# Nanobody design against a bacterial phosphoglycerate mutase

The site on this bacterial phosphoglycerate mutase poses a problem of mixed charge. Lysines and an arginine lie among glutamates, aspartates and polar amides, many of them on loops, with little hydrophobic surface between them. A binder has to compete with water for these groups and place its own charges where both signs occur close together.

Target sequence: MEQIILARHCQTDLLASGDSSTRRNDSPLSELGLKQAAQVSKFVNKFEYDAVFSSLFIRTIKTAEIINENKKPQFANINLSEYFAGDDGKGRESTTMGIARTMSFIYPMFDLYKSIVIVGHNAINSTILRSFLNMEFEEAEGYFKSVGQVLVLRRDWQKGDKVWHIEDKFTPDQE

Starting nanobody (VHH) sequence: EVQLVESGGGVVQPGGSLRLSCVASRIDISKHWMAWYRQTPGNQRDWLATIQTSGKAYYADSVKGRFTVSRDNAKNTVYLQMNSLRPEDTALYYCRDLRYSYWGQGTLVTVSS

All structures and outcomes here are computed predictions, untested by experiment. Residues are numbered sequentially along each chain, without an antibody numbering scheme. Each round makes one mutation in the nanobody and compares it with the current lead, the best design so far, which at first is the starting sequence.

Round 1. The Y58→F variant's predicted affinity sinks far below that of the current lead. In CDR2, Y58 rests against the target's K42 and N45 and hydrogen-bonds to its E69. Phenylalanine keeps the ring but lacks the hydroxyl, and the variant has no reliable modelled placement, which suggests that the bond to E69 matters. Y58 stays.

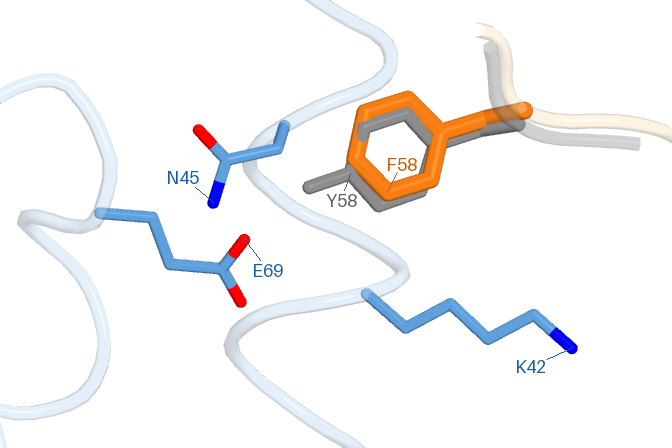
Y58→F beside target K42, N45 and E69, with the old side chain in gray, the new one in orange and target residues in blue. The close-ups each come from a single predicted structure, whose polar contacts are dashed; the discussion ignores those that don't recur across predictions.

Round 2. With Q52→R applied, binding is expected to be greatly reduced. Q52 in CDR2 hydrogen-bonds to target N70 and to the backbone of target N45. Arginine is longer, charged and unable to accept hydrogen bonds through its side chain, so it may not fit this arrangement, though its own contacts are uncertain. Q52 is kept.

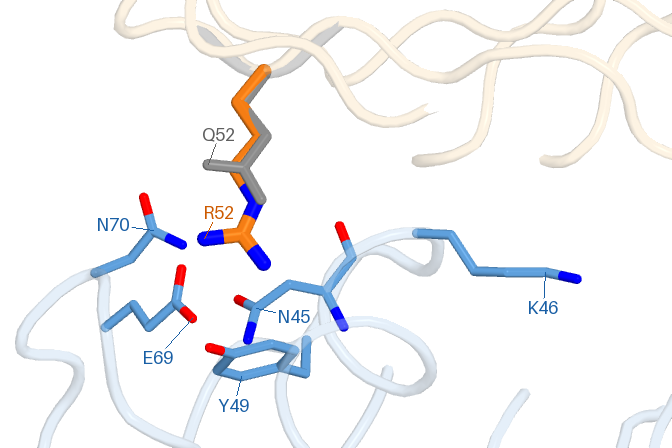
Q52→R laid onto the earlier design's pose, with target N45, K46, Y49, E69 and N70.

Round 3. Assessed with Y100→R, the binder is predicted to underperform the current lead. Y100 in CDR3 lies against target K114 and Q158. The variant cannot be placed with confidence, but a plausible cost is the exchange of a packing ring for a positive charge beside a lysine. The mutation is dropped.

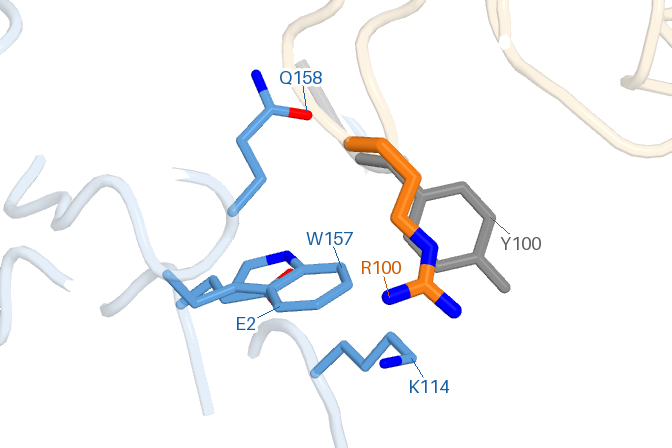
Y100→R with target E2, K114, W157 and Q158.

Round 4. The S101→Q variant's computed affinity falls far below the current lead's. S101 in CDR3 hydrogen-bonds through its backbone to target K159. Glutamine could in principle keep that bond, so the original contact does not explain the loss, and the variant yields no dependable structure. Its longer side chain may disturb the loop. The lead is unchanged.

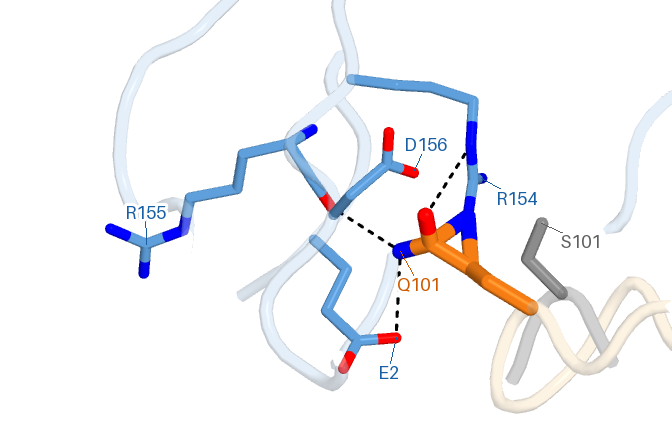
S101→Q with target E2, R154, R155 and D156.

Round 5. With R96→Y applied, predicted binding is sharply reduced. R96 in CDR3 forms a salt bridge with target E167 while sitting near the like charge of target R154. Tyrosine removes both the attraction and the repulsion, and no convincing complex emerges. The salt bridge appears to be worth more than the repulsion costs, and R96 stays.

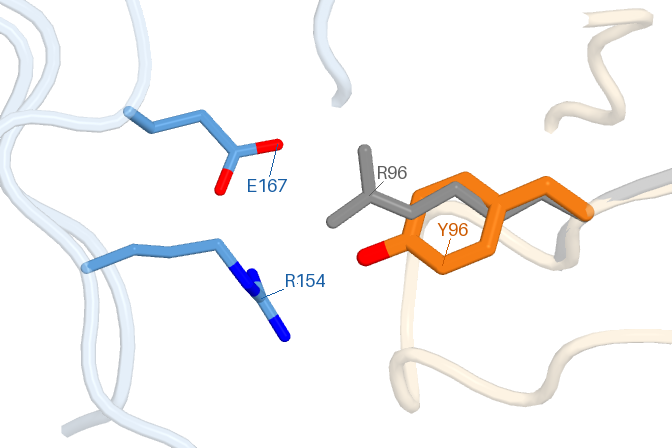
R96→Y laid onto the earlier design's pose, with target R154 and E167.

Round 6. Carrying S54→K, the binder is predicted to underperform the current lead by a wide margin. S54 in CDR2 only grazes target N70, and the variant's binding geometry is unresolved, so the contacts offer little explanation. A long, charged side chain may be hard to accommodate at this edge. S54 is retained.

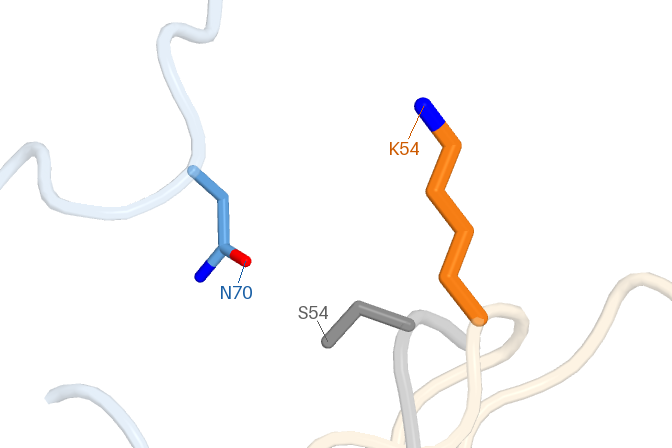
S54→K beside target N70.

Round 7. The W33→F variant's predicted affinity rises above that of the current lead. W33 in CDR1 spreads across target N45, F47, E48, Y49 and N70. Phenylalanine packs only against F47 and E48 and keeps the hydrogen bond from its own backbone to E48. The smaller ring may preserve the useful packing without crowding the polar neighbours. The F33 design becomes the current lead.

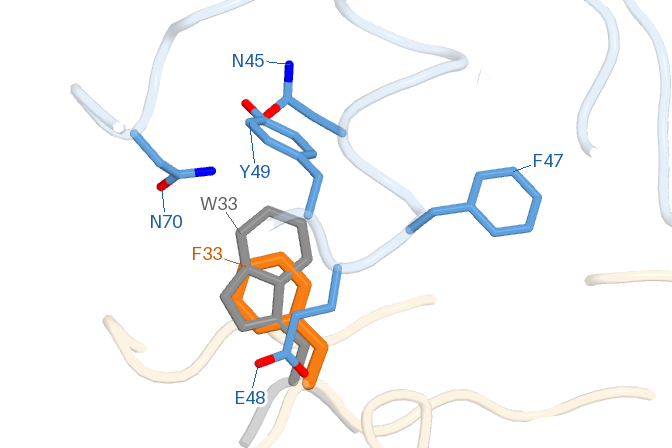
W33→F with target N45, F47, E48, Y49 and N70.

Round 8. With F33→Y applied, binding is expected to be reduced. Tyrosine retains the packing against target F47 and E48 and the backbone bond to E48, and adds a hydrogen bond to target N70. That bond may not repay the cost of stripping water from the hydroxyl or making room for it. F33 carries forward.

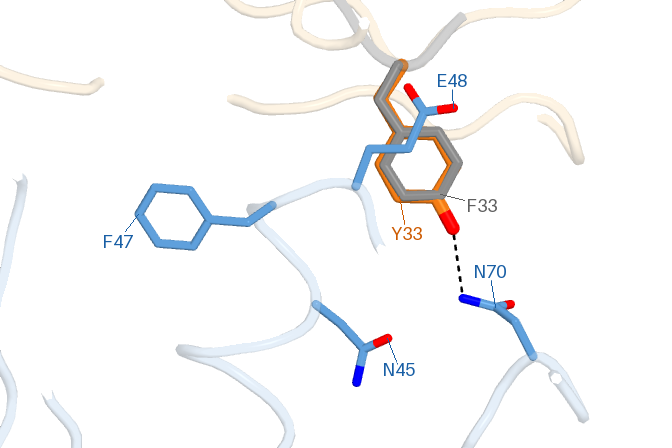
F33→Y with target N45, F47, E48 and N70.

Round 9. Assessed with R96→E, the binder falls far short of the current lead in predicted binding. Reversing the charge could in principle attract target R154, but it also replaces the salt bridge to target E167 with a pairing of like charges. No trustworthy pose results, consistent with E167 being the more important partner. R96 remains.

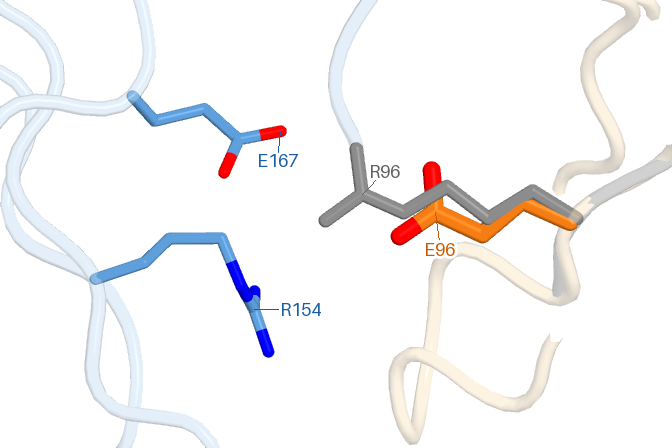
R96→E laid onto the earlier design's pose, with target R154 and E167.

Round 10. The S101→N variant's computed affinity climbs above the current lead's. In that lead, S101 only brushes target R154 and Q158. Asparagine packs against R154 and hydrogen-bonds to target D156. Its short amide seems to have the reach this spot needs, whereas glutamine may overshoot, although glutamine was tried with W33 still present. N101 joins F33 in the current lead.

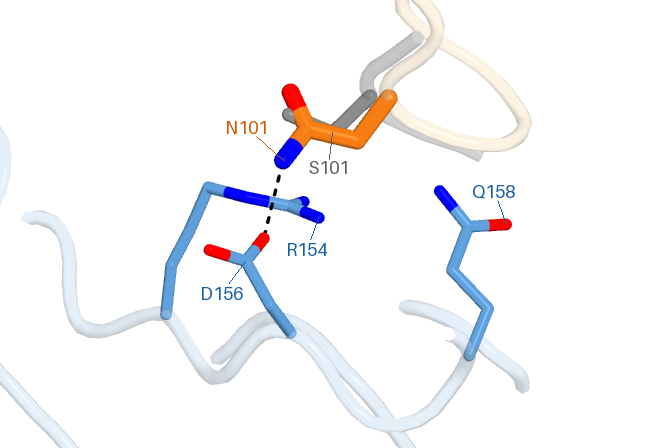
S101→N with target R154, D156 and Q158.

Round 11. With Y102→W applied, predicted binding is roughly maintained. Y102 in CDR3 leans on target Q158; tryptophan lies against target K159 instead, and the binder's Y100 loses its backbone hydrogen bond to Q158. The new packing may just offset what is given up. The lead keeps Y102.

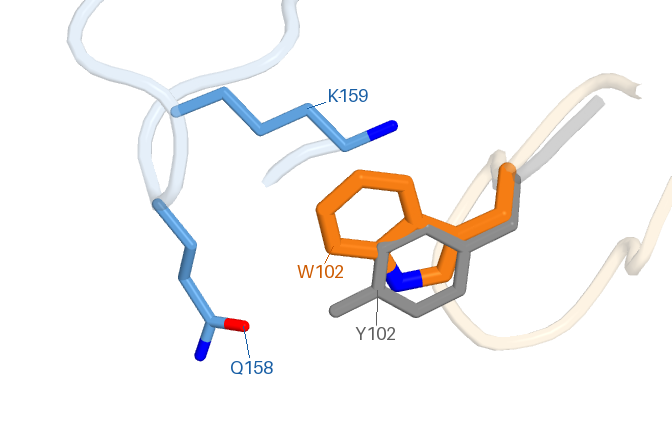
Y102→W with target Q158 and K159.

Round 12. Bearing Y58→G, the binder is predicted to perform far below the current lead. Glycine gives up the packing against target K42 and N45 and the bond to target E69, and makes no lasting contact itself. The binder's Q52 also loses its bond to the N45 backbone, while its R99 gains a backbone bond to target E48, apparently too little compensation. Together with round 1, this argues for the whole tyrosine, which stays.

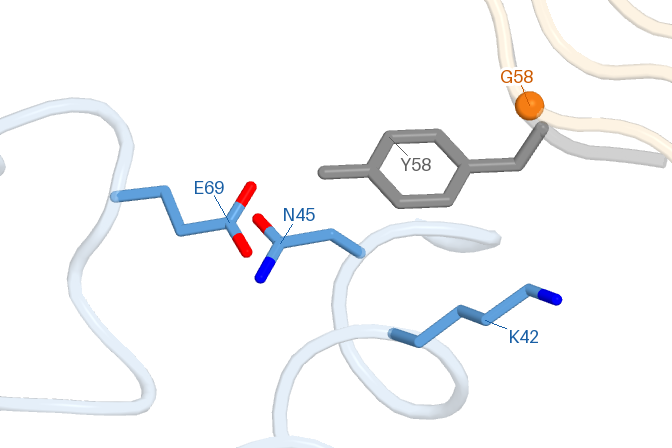
Y58→G with target K42, N45 and E69.

Round 13. The F33→W variant's modelled affinity sinks below that of the current lead. Tryptophan regains its contacts with target N45, Y49 and N70, and the binder's R99 gains a backbone bond to target E48. The preference for phenylalanine thus holds with N101 present, again suggesting that fit counts for more here than breadth of contact. F33 is kept.

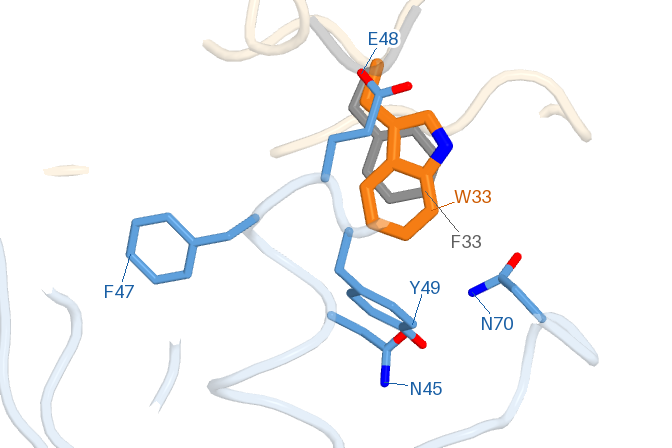
F33→W with target N45, F47, E48, Y49 and N70.

Round 14. With A57→I applied, binding is expected to be enhanced. Neither residue at this CDR2 position makes sustained contact with the target, but the neighbouring Y58 now also packs against target E69. The effect is presumably indirect: a β-branched side chain may steady the local backbone and help position the tyrosine. I57 enters the current lead.

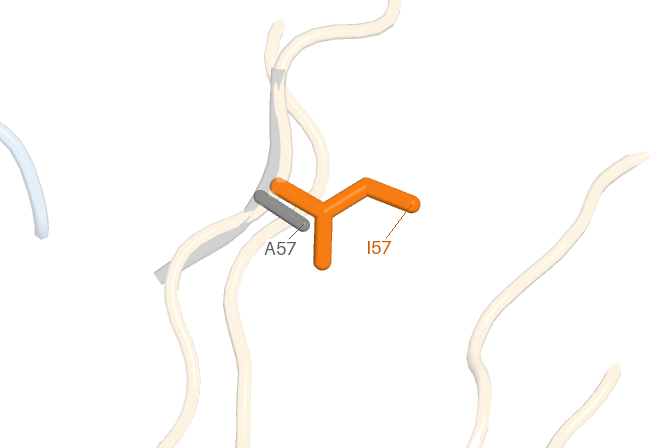
A57→I, with no target residue near enough to be drawn.

Round 15. Assessed with R96→F, the binder is predicted to trail the current lead by a long way. Phenylalanine avoids the repulsion from target R154 but cannot pair with target E167, and the variant's placement is uncertain. As with tyrosine and glutamate, loss of the salt bridge is the likeliest cause. R96 is retained.

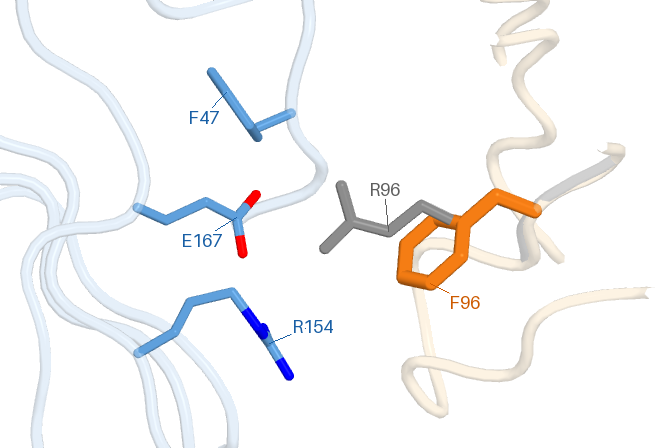
R96→F laid onto the earlier design's pose, with target F47, R154 and E167.

Round 16. The T50→E variant's predicted affinity drops far below the current lead's. T50 in CDR2 packs against target K46 and hydrogen-bonds to its backbone. Glutamate might seem a natural partner for lysine, but it is longer than threonine and cannot donate a hydrogen bond as a hydroxyl does. Either difference could explain why no reliable complex is modelled. T50 stays.

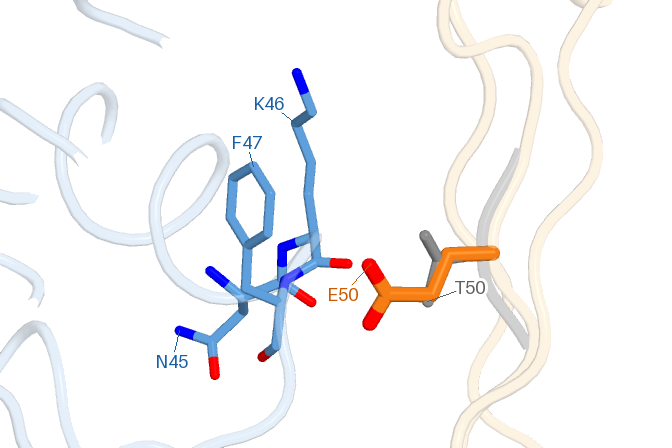
T50→E laid onto the earlier design's pose, with target N45, K46 and F47.

Round 17. With T50→W applied, computed binding is greatly reduced. A bulky indole replaces the small side chain that bonds to the backbone of target K46, and the new contacts cannot be assigned with confidence. Taken with glutamate, this suggests a close approach that suits a short hydroxyl-bearing residue. The mutation is not carried forward.

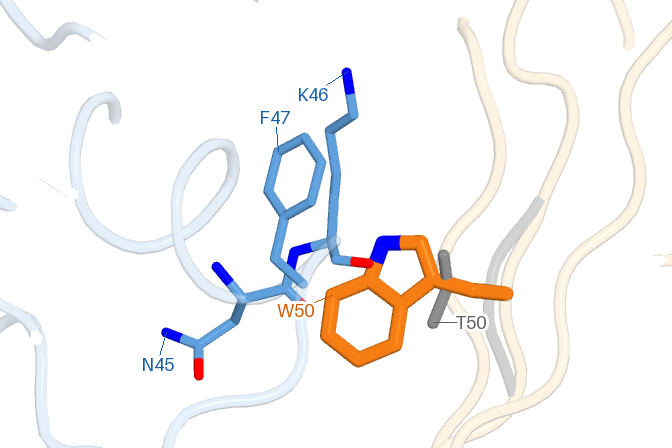
T50→W laid onto the earlier design's pose, with target N45, K46 and F47.

The best design overall is the lead from round 14, combining W33→F, A57→I and S101→N. Its predicted binding is far better than that of the starting nanobody, and its interface is modelled with confidence.

Final sequence: EVQLVESGGGVVQPGGSLRLSCVASRIDISKHFMAWYRQTPGNQRDWLATIQTSGKIYYADSVKGRFTVSRDNAKNTVYLQMNSLRPEDTALYYCRDLRYNYWGQGTLVTVSS

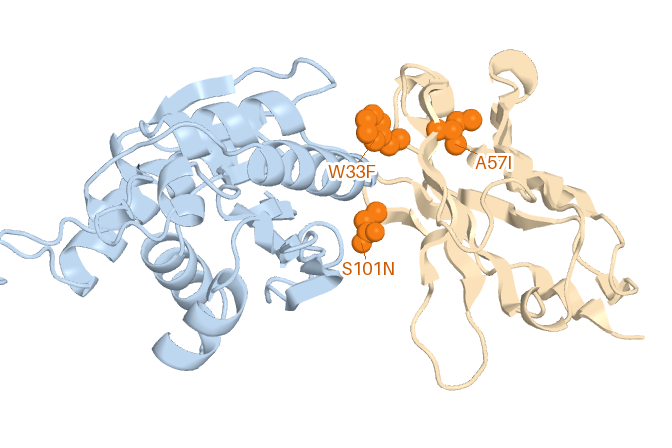
The whole final complex, with the target in pale blue, the binder in pale orange and the side chains that differ from the start as orange spheres.

Against the target's K42 to E48 stretch and its E69 and N70, the predictions favor closely sized side chains. On the binder, that means phenylalanine at 33 over target F47 and E48, threonine at 50 and glutamine at 52 for bonds to the target backbone, and tyrosine at 58 with its hydroxyl available to target E69. Isoleucine at 57 appears to help indirectly.

In CDR3, the predictions favor arginine at 96 to pair with target E167, asparagine at 101 to reach target D156 and R154, and tyrosine over arginine at 100 beside target K114. Position 102 accepts tyrosine or tryptophan. The final model also has binder W47 against target K46, and salt bridges from binder K56, D61 and R99 to target E69, K42 and the E48/D50 pair, respectively. These binder positions are never varied, so their importance is unknown.

The predictions disfavor removing the positive charge at binder position 96, stripping the hydroxyl from 58, enlarging 50, or introducing long cationic side chains at 52, 54 or 100. Nor do they reward added contact for its own sake: at 33, they favor the plain phenyl ring over both the broader tryptophan and the hydrogen-bonding tyrosine.